Mutating a nanobody against an HTH TetR-type domain-containing protein

The target is an HTH TetR-type domain-containing protein, or possibly one domain of it: MGRRRAFDEDEVVRAAVELFGGRSYDGVSIDDLVNHLGVHRNSLYKTFGSKRGLYLVALRRHLADDVRPLAETLAAATDAATALRLVTSADLGLLLLAAAERAPADEEVATEVTTALATVDQAIADALGIPIDLAAALTATALGLRLRGDPGGAGAALTRRLDPLD

The binder is a 122-residue nanobody, which starts as: QVQLQESGGGLVQAGGSLRLSCAASGRTFELQAMGWFRQAPGKEREFVAAVILIVGKTYNADSVKGRFTISRDNAKNTVSLQMNSLKPEDTAVYYCAAMKKIRNPYTSYDYWGQGTQVTVSS

Residues are numbered sequentially along each chain, not by an antibody scheme. All structures and binding effects here are computed predictions, and none has been measured.

The site is a mostly helical surface with an adjoining loop. The binder's CDR2 lies against target Glu72, Thr73, Ala76, Thr82, Arg85 and Leu86. CDR3 covers target Asp65, Pro69, Leu86 and Ser89 through Asp91, while CDR1 touches Ser89. Each mutant is made from the current lead, initially the starting design, and compared with it.

V55I enlarges a CDR2 valine that rests on target Ala76. Predicted binding is greatly reduced. The mutant has no reliable pose, which suggests little room for even one more carbon.

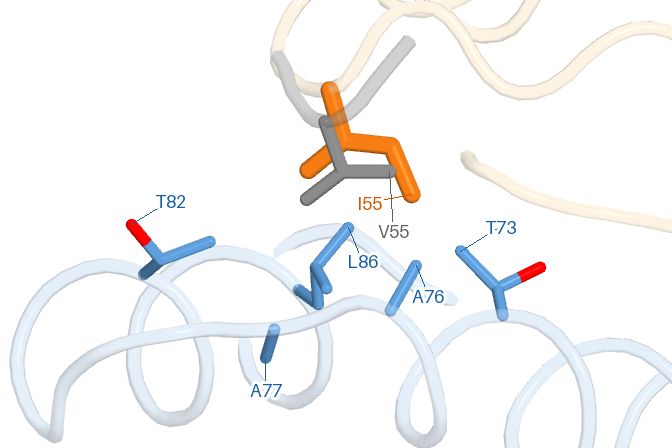
V55I near target Ala76 and Leu86, with the old side chain gray, the new one orange and target residues blue. Only one of the repeated predictions is pictured each time, with dashes for its possible hydrogen bonds; a bond that most other predictions lack is treated as absent in the text.

Q32T and I52T put threonine in place of the CDR1 glutamine touching target Ser89 and the CDR2 isoleucine touching target Thr73. The modelled interface deteriorates sharply, and the binder cannot be placed with confidence. Both shorter side chains may leave gaps, but their effects cannot be separated.

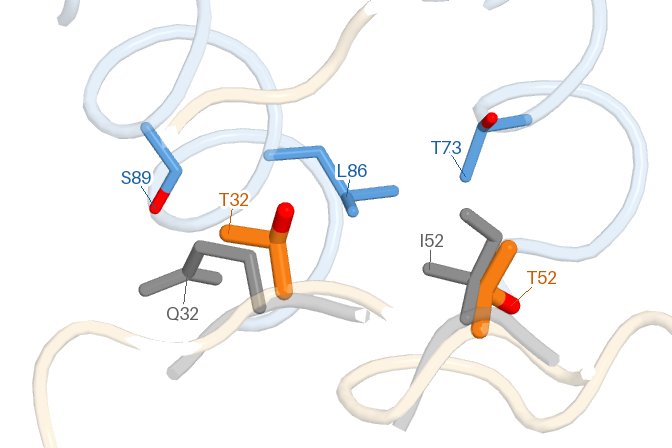
Q32T and I52T with target Thr73, Leu86 and Ser89.

In CDR3, R103K changes an arginine lying against target Asp91, and N104G changes an asparagine that touches target Asp65 and shares a backbone hydrogen bond with it. Predicted binding is reduced. No dependable pose emerges; glycine may loosen the loop, or lysine may substitute poorly for arginine's broad tip.

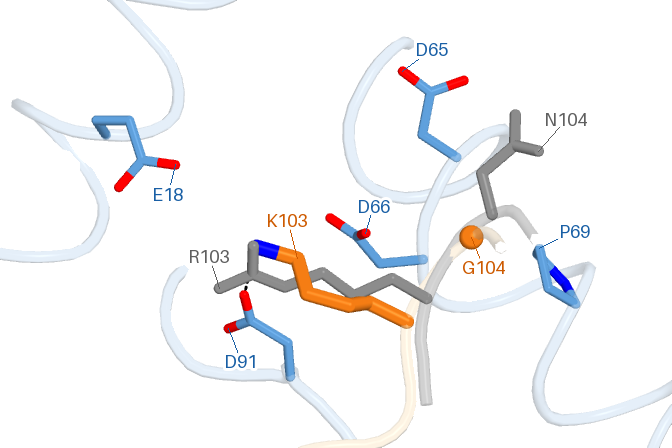
R103K and N104G with target Asp65, Pro69 and Asp91.

I52T is paired with N104S, shortening the side chains that meet target Thr73 and Asp65, respectively. Predicted binding is much reduced and the pose is uncertain. The recurrence of I52T casts suspicion on lost hydrophobic bulk, without isolating it.

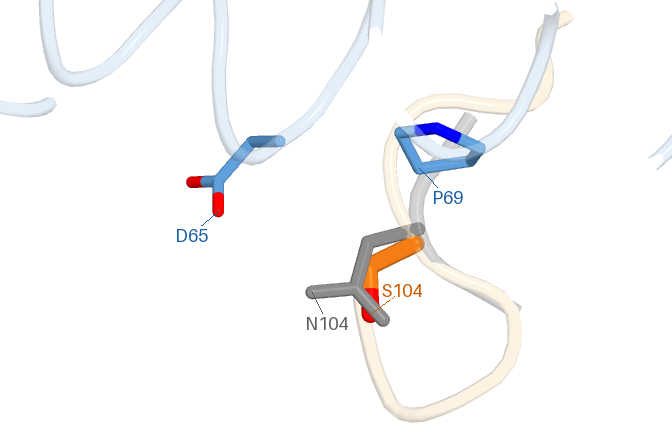
N104S near target Asp65 and Pro69, overlaid on the earlier design's pose.

Q32Y puts an aromatic ring where the binder's glutamine meets target Ser89. The modelled interface deteriorates. Without a trustworthy pose, one can only infer that the rigid ring fits less easily than flexible glutamine.

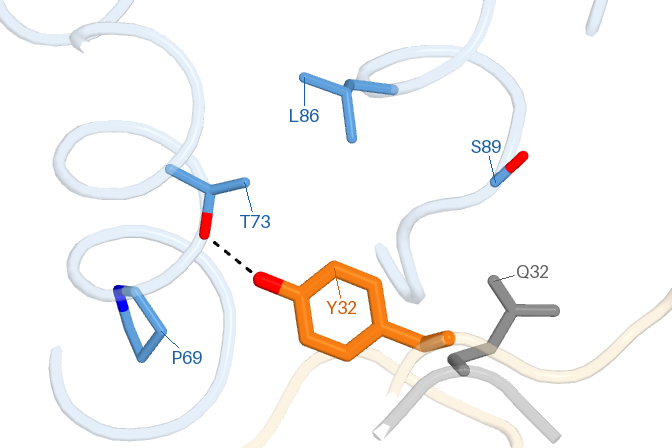
Q32Y with target Thr73, Leu86 and Ser89.

V55F and R103I replace the valine on target Ala76 and the arginine on target Asp91. The modelled interface deteriorates badly, leaving no clear placement. Phenylalanine could crowd the helix, while isoleucine removes a positive charge beside an acid.

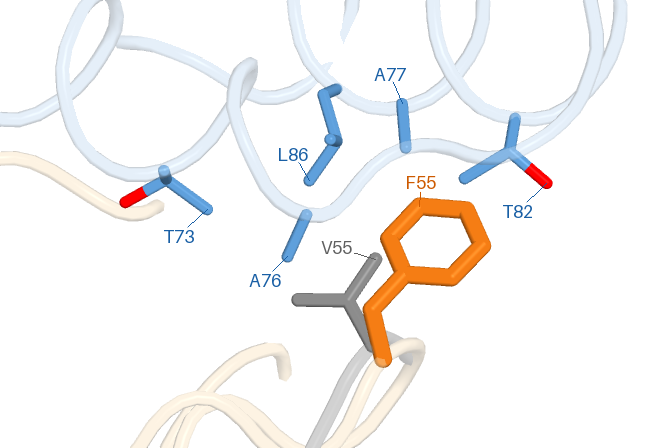
V55F near target Ala76 and Leu86, overlaid on the earlier design's pose.

R103F changes only the arginine beside target Asp91. Predicted binding is strongly reduced. The new contacts cannot be established, but bulk alone evidently does not replace arginine, probably because a nonpolar ring is a poor partner for a carboxylate.

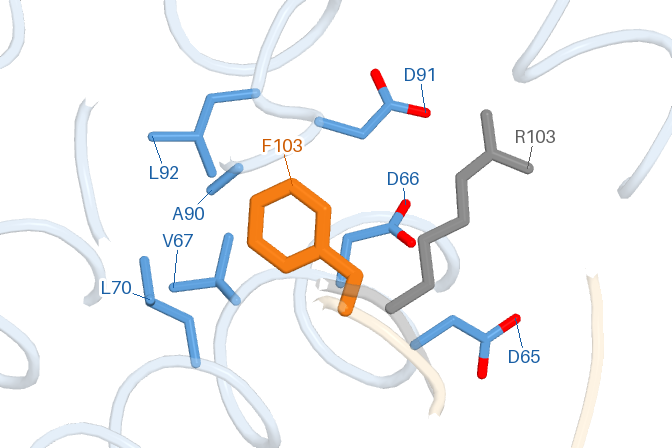
R103F with target Asp65, Asp66 and Asp91.

V55F, at the contact with target Ala76, now accompanies I102R. Binder Ile102 sits against target Leu86 and Ala90, and its backbone hydrogen-bonds to that of target Ser89. Predicted binding is greatly reduced, with no credible pose. Either larger side chain could disrupt a close nonpolar fit.

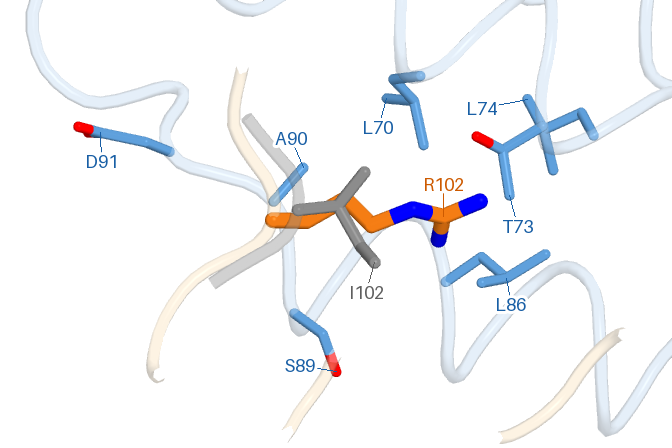
I102R from the double mutant near target Leu86 and Ala90, overlaid on the earlier design's pose.

I102R alone replaces that same isoleucine on target Leu86 and Ala90. The modelled interface deteriorates severely, and placement is again uncertain. This mutation is therefore damaging by itself, plausibly because it pushes a charge onto a hydrophobic patch.

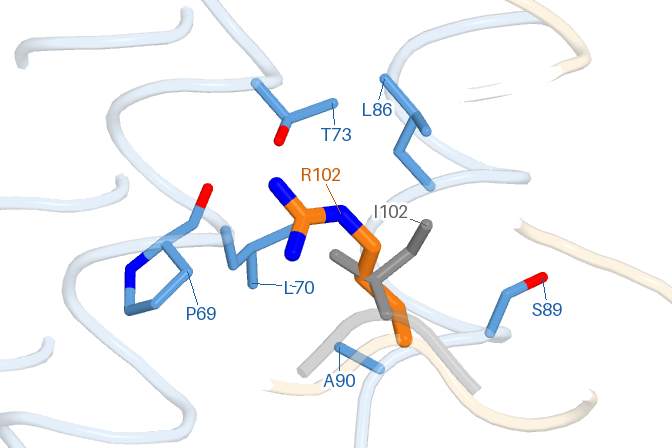
I102R alone near target Leu86, Ser89 and Ala90, overlaid on the earlier design's pose.

Y106R and S108R introduce arginines at two CDR3 positions that make no consistent target contact. Predicted binding is improved, and this mutant becomes the current lead. Binder Arg108 forms salt bridges with target Asp66 and Asp91, while binder Arg106 has no steady partner in this model. The bridges are the likely explanation, although both mutations add positive charge facing an acidic site.

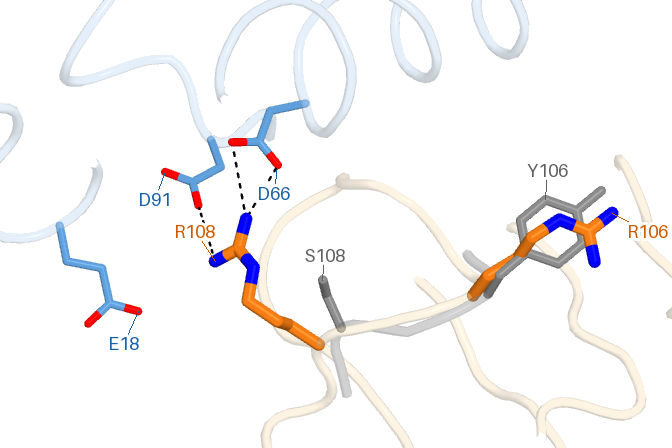
Y106R and S108R with target Glu18, Asp66 and Asp91.

Y59F removes the CDR2 hydroxyl group of a tyrosine that hydrogen-bonds to target Thr73, and K100R replaces a CDR3 lysine that grazes target Ser89. The modelled interface improves, so both mutations join the current lead. Binder Phe59 only brushes target Glu72 and Thr73, and binder Arg100 remains marginal at Ser89. These contacts do not explain the gain.

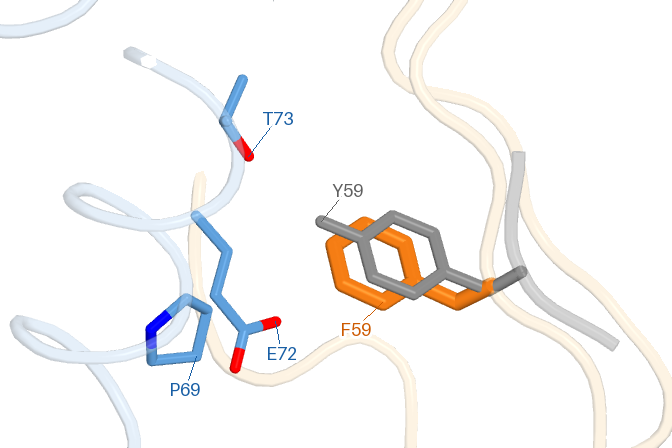
Y59F with target Pro69, Glu72 and Thr73.

V55N and F59L alter the valine, now against target Ala76 and Leu86, and the phenylalanine skimming target Glu72 and Thr73. Predicted binding is sharply reduced, and no reliable pose is found. A polar amide probably suits the nonpolar patch poorly, though losing the ring may also matter.

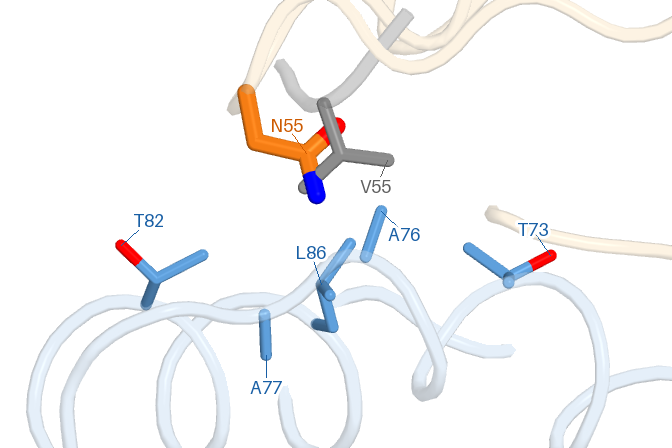
V55N with target Ala76, Thr82 and Leu86.

I52T and K101H change the isoleucine on target Thr73 and the CDR3 lysine alongside target Asp91. The modelled interface deteriorates markedly, with the binder's position unresolved. This matches the other I52T mutants, but mostly neutral histidine may also weaken attraction to the aspartate.

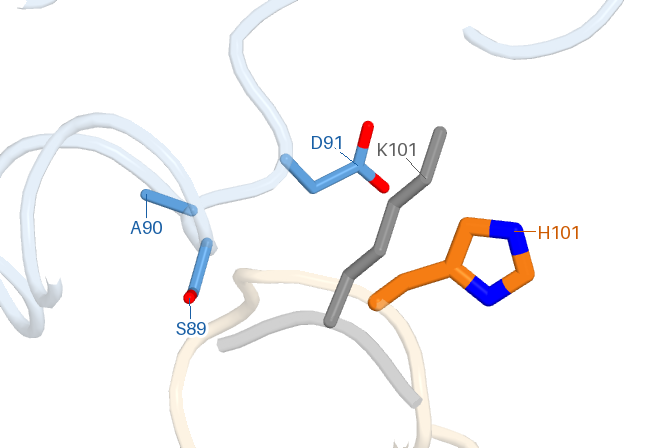
K101H near target Ser89, Ala90 and Asp91, overlaid on the earlier design's pose.

I54D and F59H replace a CDR2 isoleucine resting on target Arg85 and Leu86 and the phenylalanine near target Glu72 and Thr73. Predicted binding is heavily reduced, without a convincing pose. Aspartate could in principle pair with Arg85, but the nonpolar surface lost at the two positions may count for more.

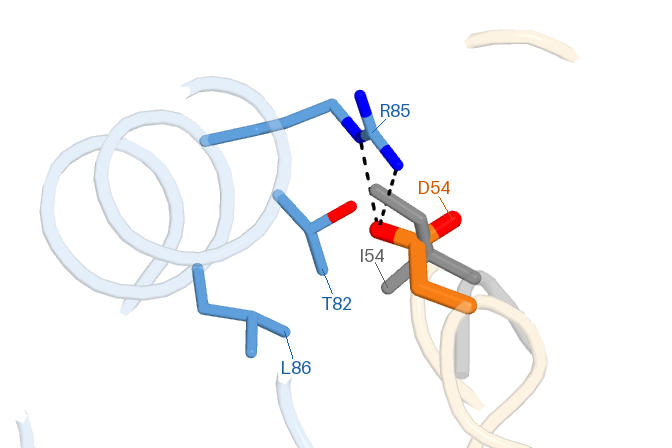
I54D with target Thr82, Arg85 and Leu86.

R103K returns with N104D. In the current lead, binder Arg103 forms a salt bridge with target Asp91, and binder Asn104 keeps its contact and backbone bond with target Asp65. Predicted binding is reduced. The lysine touches Asp91 without the bridge. The new aspartate retains the Asp65 contacts and adds a backbone hydrogen bond to target Asp66, but brings its negative charge close to Asp65. Repulsion and the lost bridge are both plausible causes.

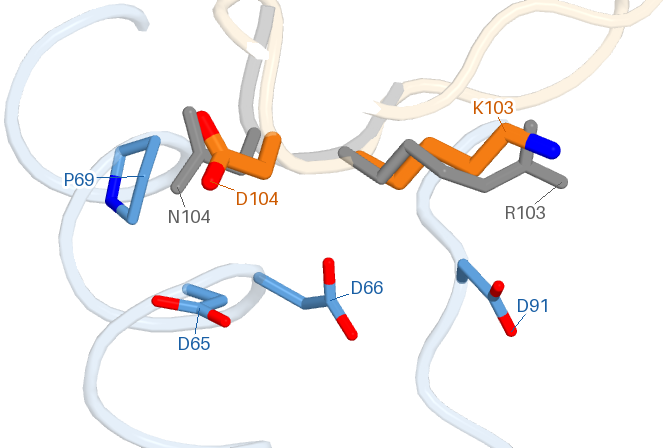
R103K and N104D with target Asp65, Asp66 and Asp91.

A33G removes the methyl group from a CDR1 alanine with no lasting target contact. The modelled interface improves, making this the current lead. The glycine has no steady contact either, but binder Lys57, Phe59 and Arg103 settle against target Ala76, Glu72 and Asp91, respectively, while binder Gln32 loses a hydrogen bond to target Ser89. The benefit looks indirect, perhaps a small adjustment of the loops.

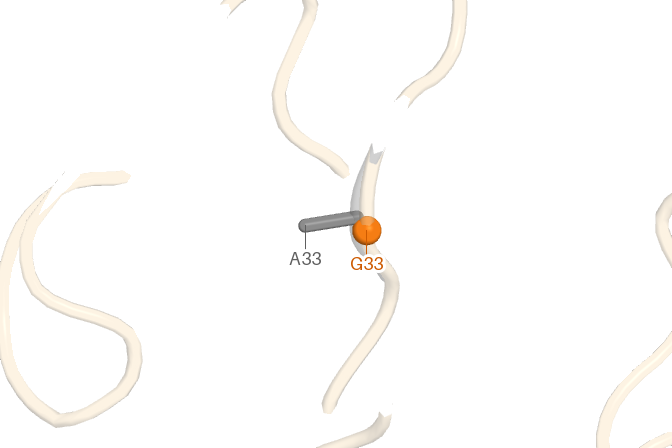
A33G, with no target residue near enough to draw.

I54R and N104H replace the isoleucine on target Arg85 and Leu86 and the asparagine that now rests on target Pro69. The modelled interface deteriorates greatly. Binder Arg54 touches target Thr82, Arg85 and Leu86, placing two arginines close together. Binder His104 touches target Pro69 and Asp65, with a backbone bond to the latter. Elsewhere, binder Lys101 approaches the like charge of target Arg146, the new Lys57 and Phe59 contacts disappear, and binder Arg106 loses a salt bridge it makes with target Glu72 in the current lead. Repulsion may shift the binder, though neither mutation is tested alone.

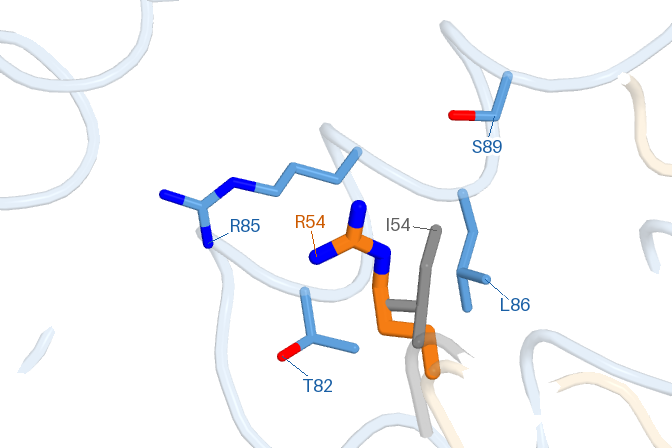
I54R with target Thr82, Arg85 and Leu86.

R106G and R108D remove the arginine bridging to target Glu72 and the one bridging to target Asp66 and Asp91. Predicted binding is drastically reduced. The glycine has no steady partner, and the aspartate lies near negatively charged target Glu18. Binder Lys57 moves from target Ala76 to Thr73, binder Asn104 gains a hydrogen bond to target Asp65, and binder Lys101 nears target Arg146. Binder Phe59 and Ile102 lose their packing against target Glu72 and Ser89. Lost charge complementarity is the likely cause.

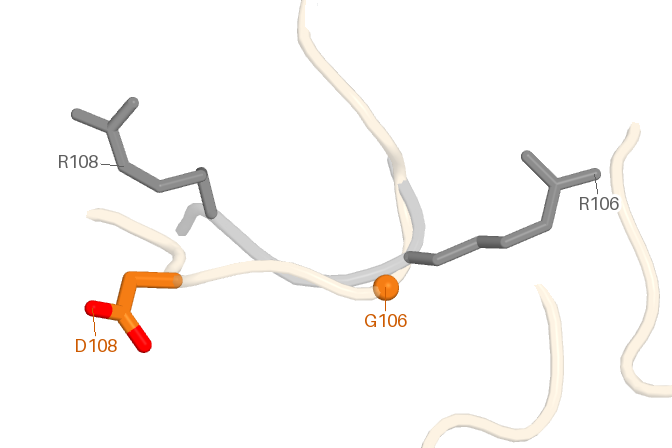
R106G and R108D, with the old binder overlaid on the new pose and no target residue near enough to draw.

The best design overall carries A33G, Y59F, K100R, Y106R and S108R: QVQLQESGGGLVQAGGSLRLSCAASGRTFELQGMGWFRQAPGKEREFVAAVILIVGKTFNADSVKGRFTISRDNAKNTVSLQMNSLKPEDTAVYYCAAMRKIRNPRTRYDYWGQGTQVTVSS

Its predicted binding is greatly improved over the start, and its interface is modelled with moderate confidence.

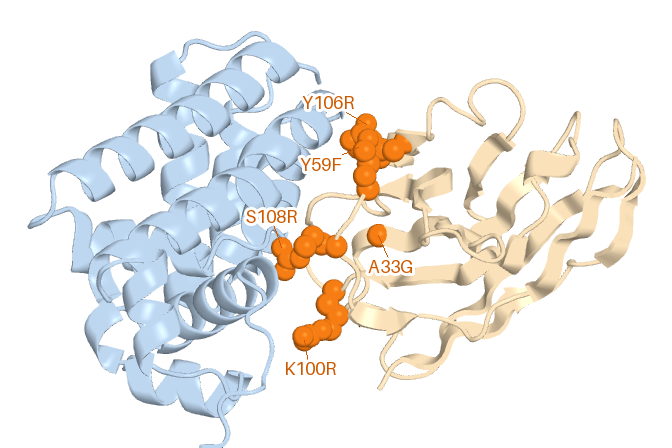
The final complex, with the target pale blue, the binder pale orange and side chains that differ from the start as orange spheres.

The predictions favor a snug nonpolar core flanked by positive charge. The core places binder Ile52 on target Thr73, binder Ile54 on target Arg85 and Leu86, binder Val55 on target Ala76 and Leu86, and binder Ile102 on target Leu86 and Ala90, with backbone bonds to Ser89 and Asp91. Around it, binder Arg103, Arg106 and Arg108 pair with the target acids Asp66, Glu72 and Asp91, and binder Lys101 lies beside Asp91. The favored binder also keeps Gln32 and Asn104 and has glycine at 33. Its Phe59 and Arg100 are supported only as a pair.

The clearest things to avoid in the binder are extra bulk at 55, arginine at 102, and the aromatic replacements at 32 and 103. On the less direct evidence of double mutants, the predictions also disfavor polar or charged side chains at 52, 54 and 55, and acidic ones at 104 or 108, where the target is already negatively charged.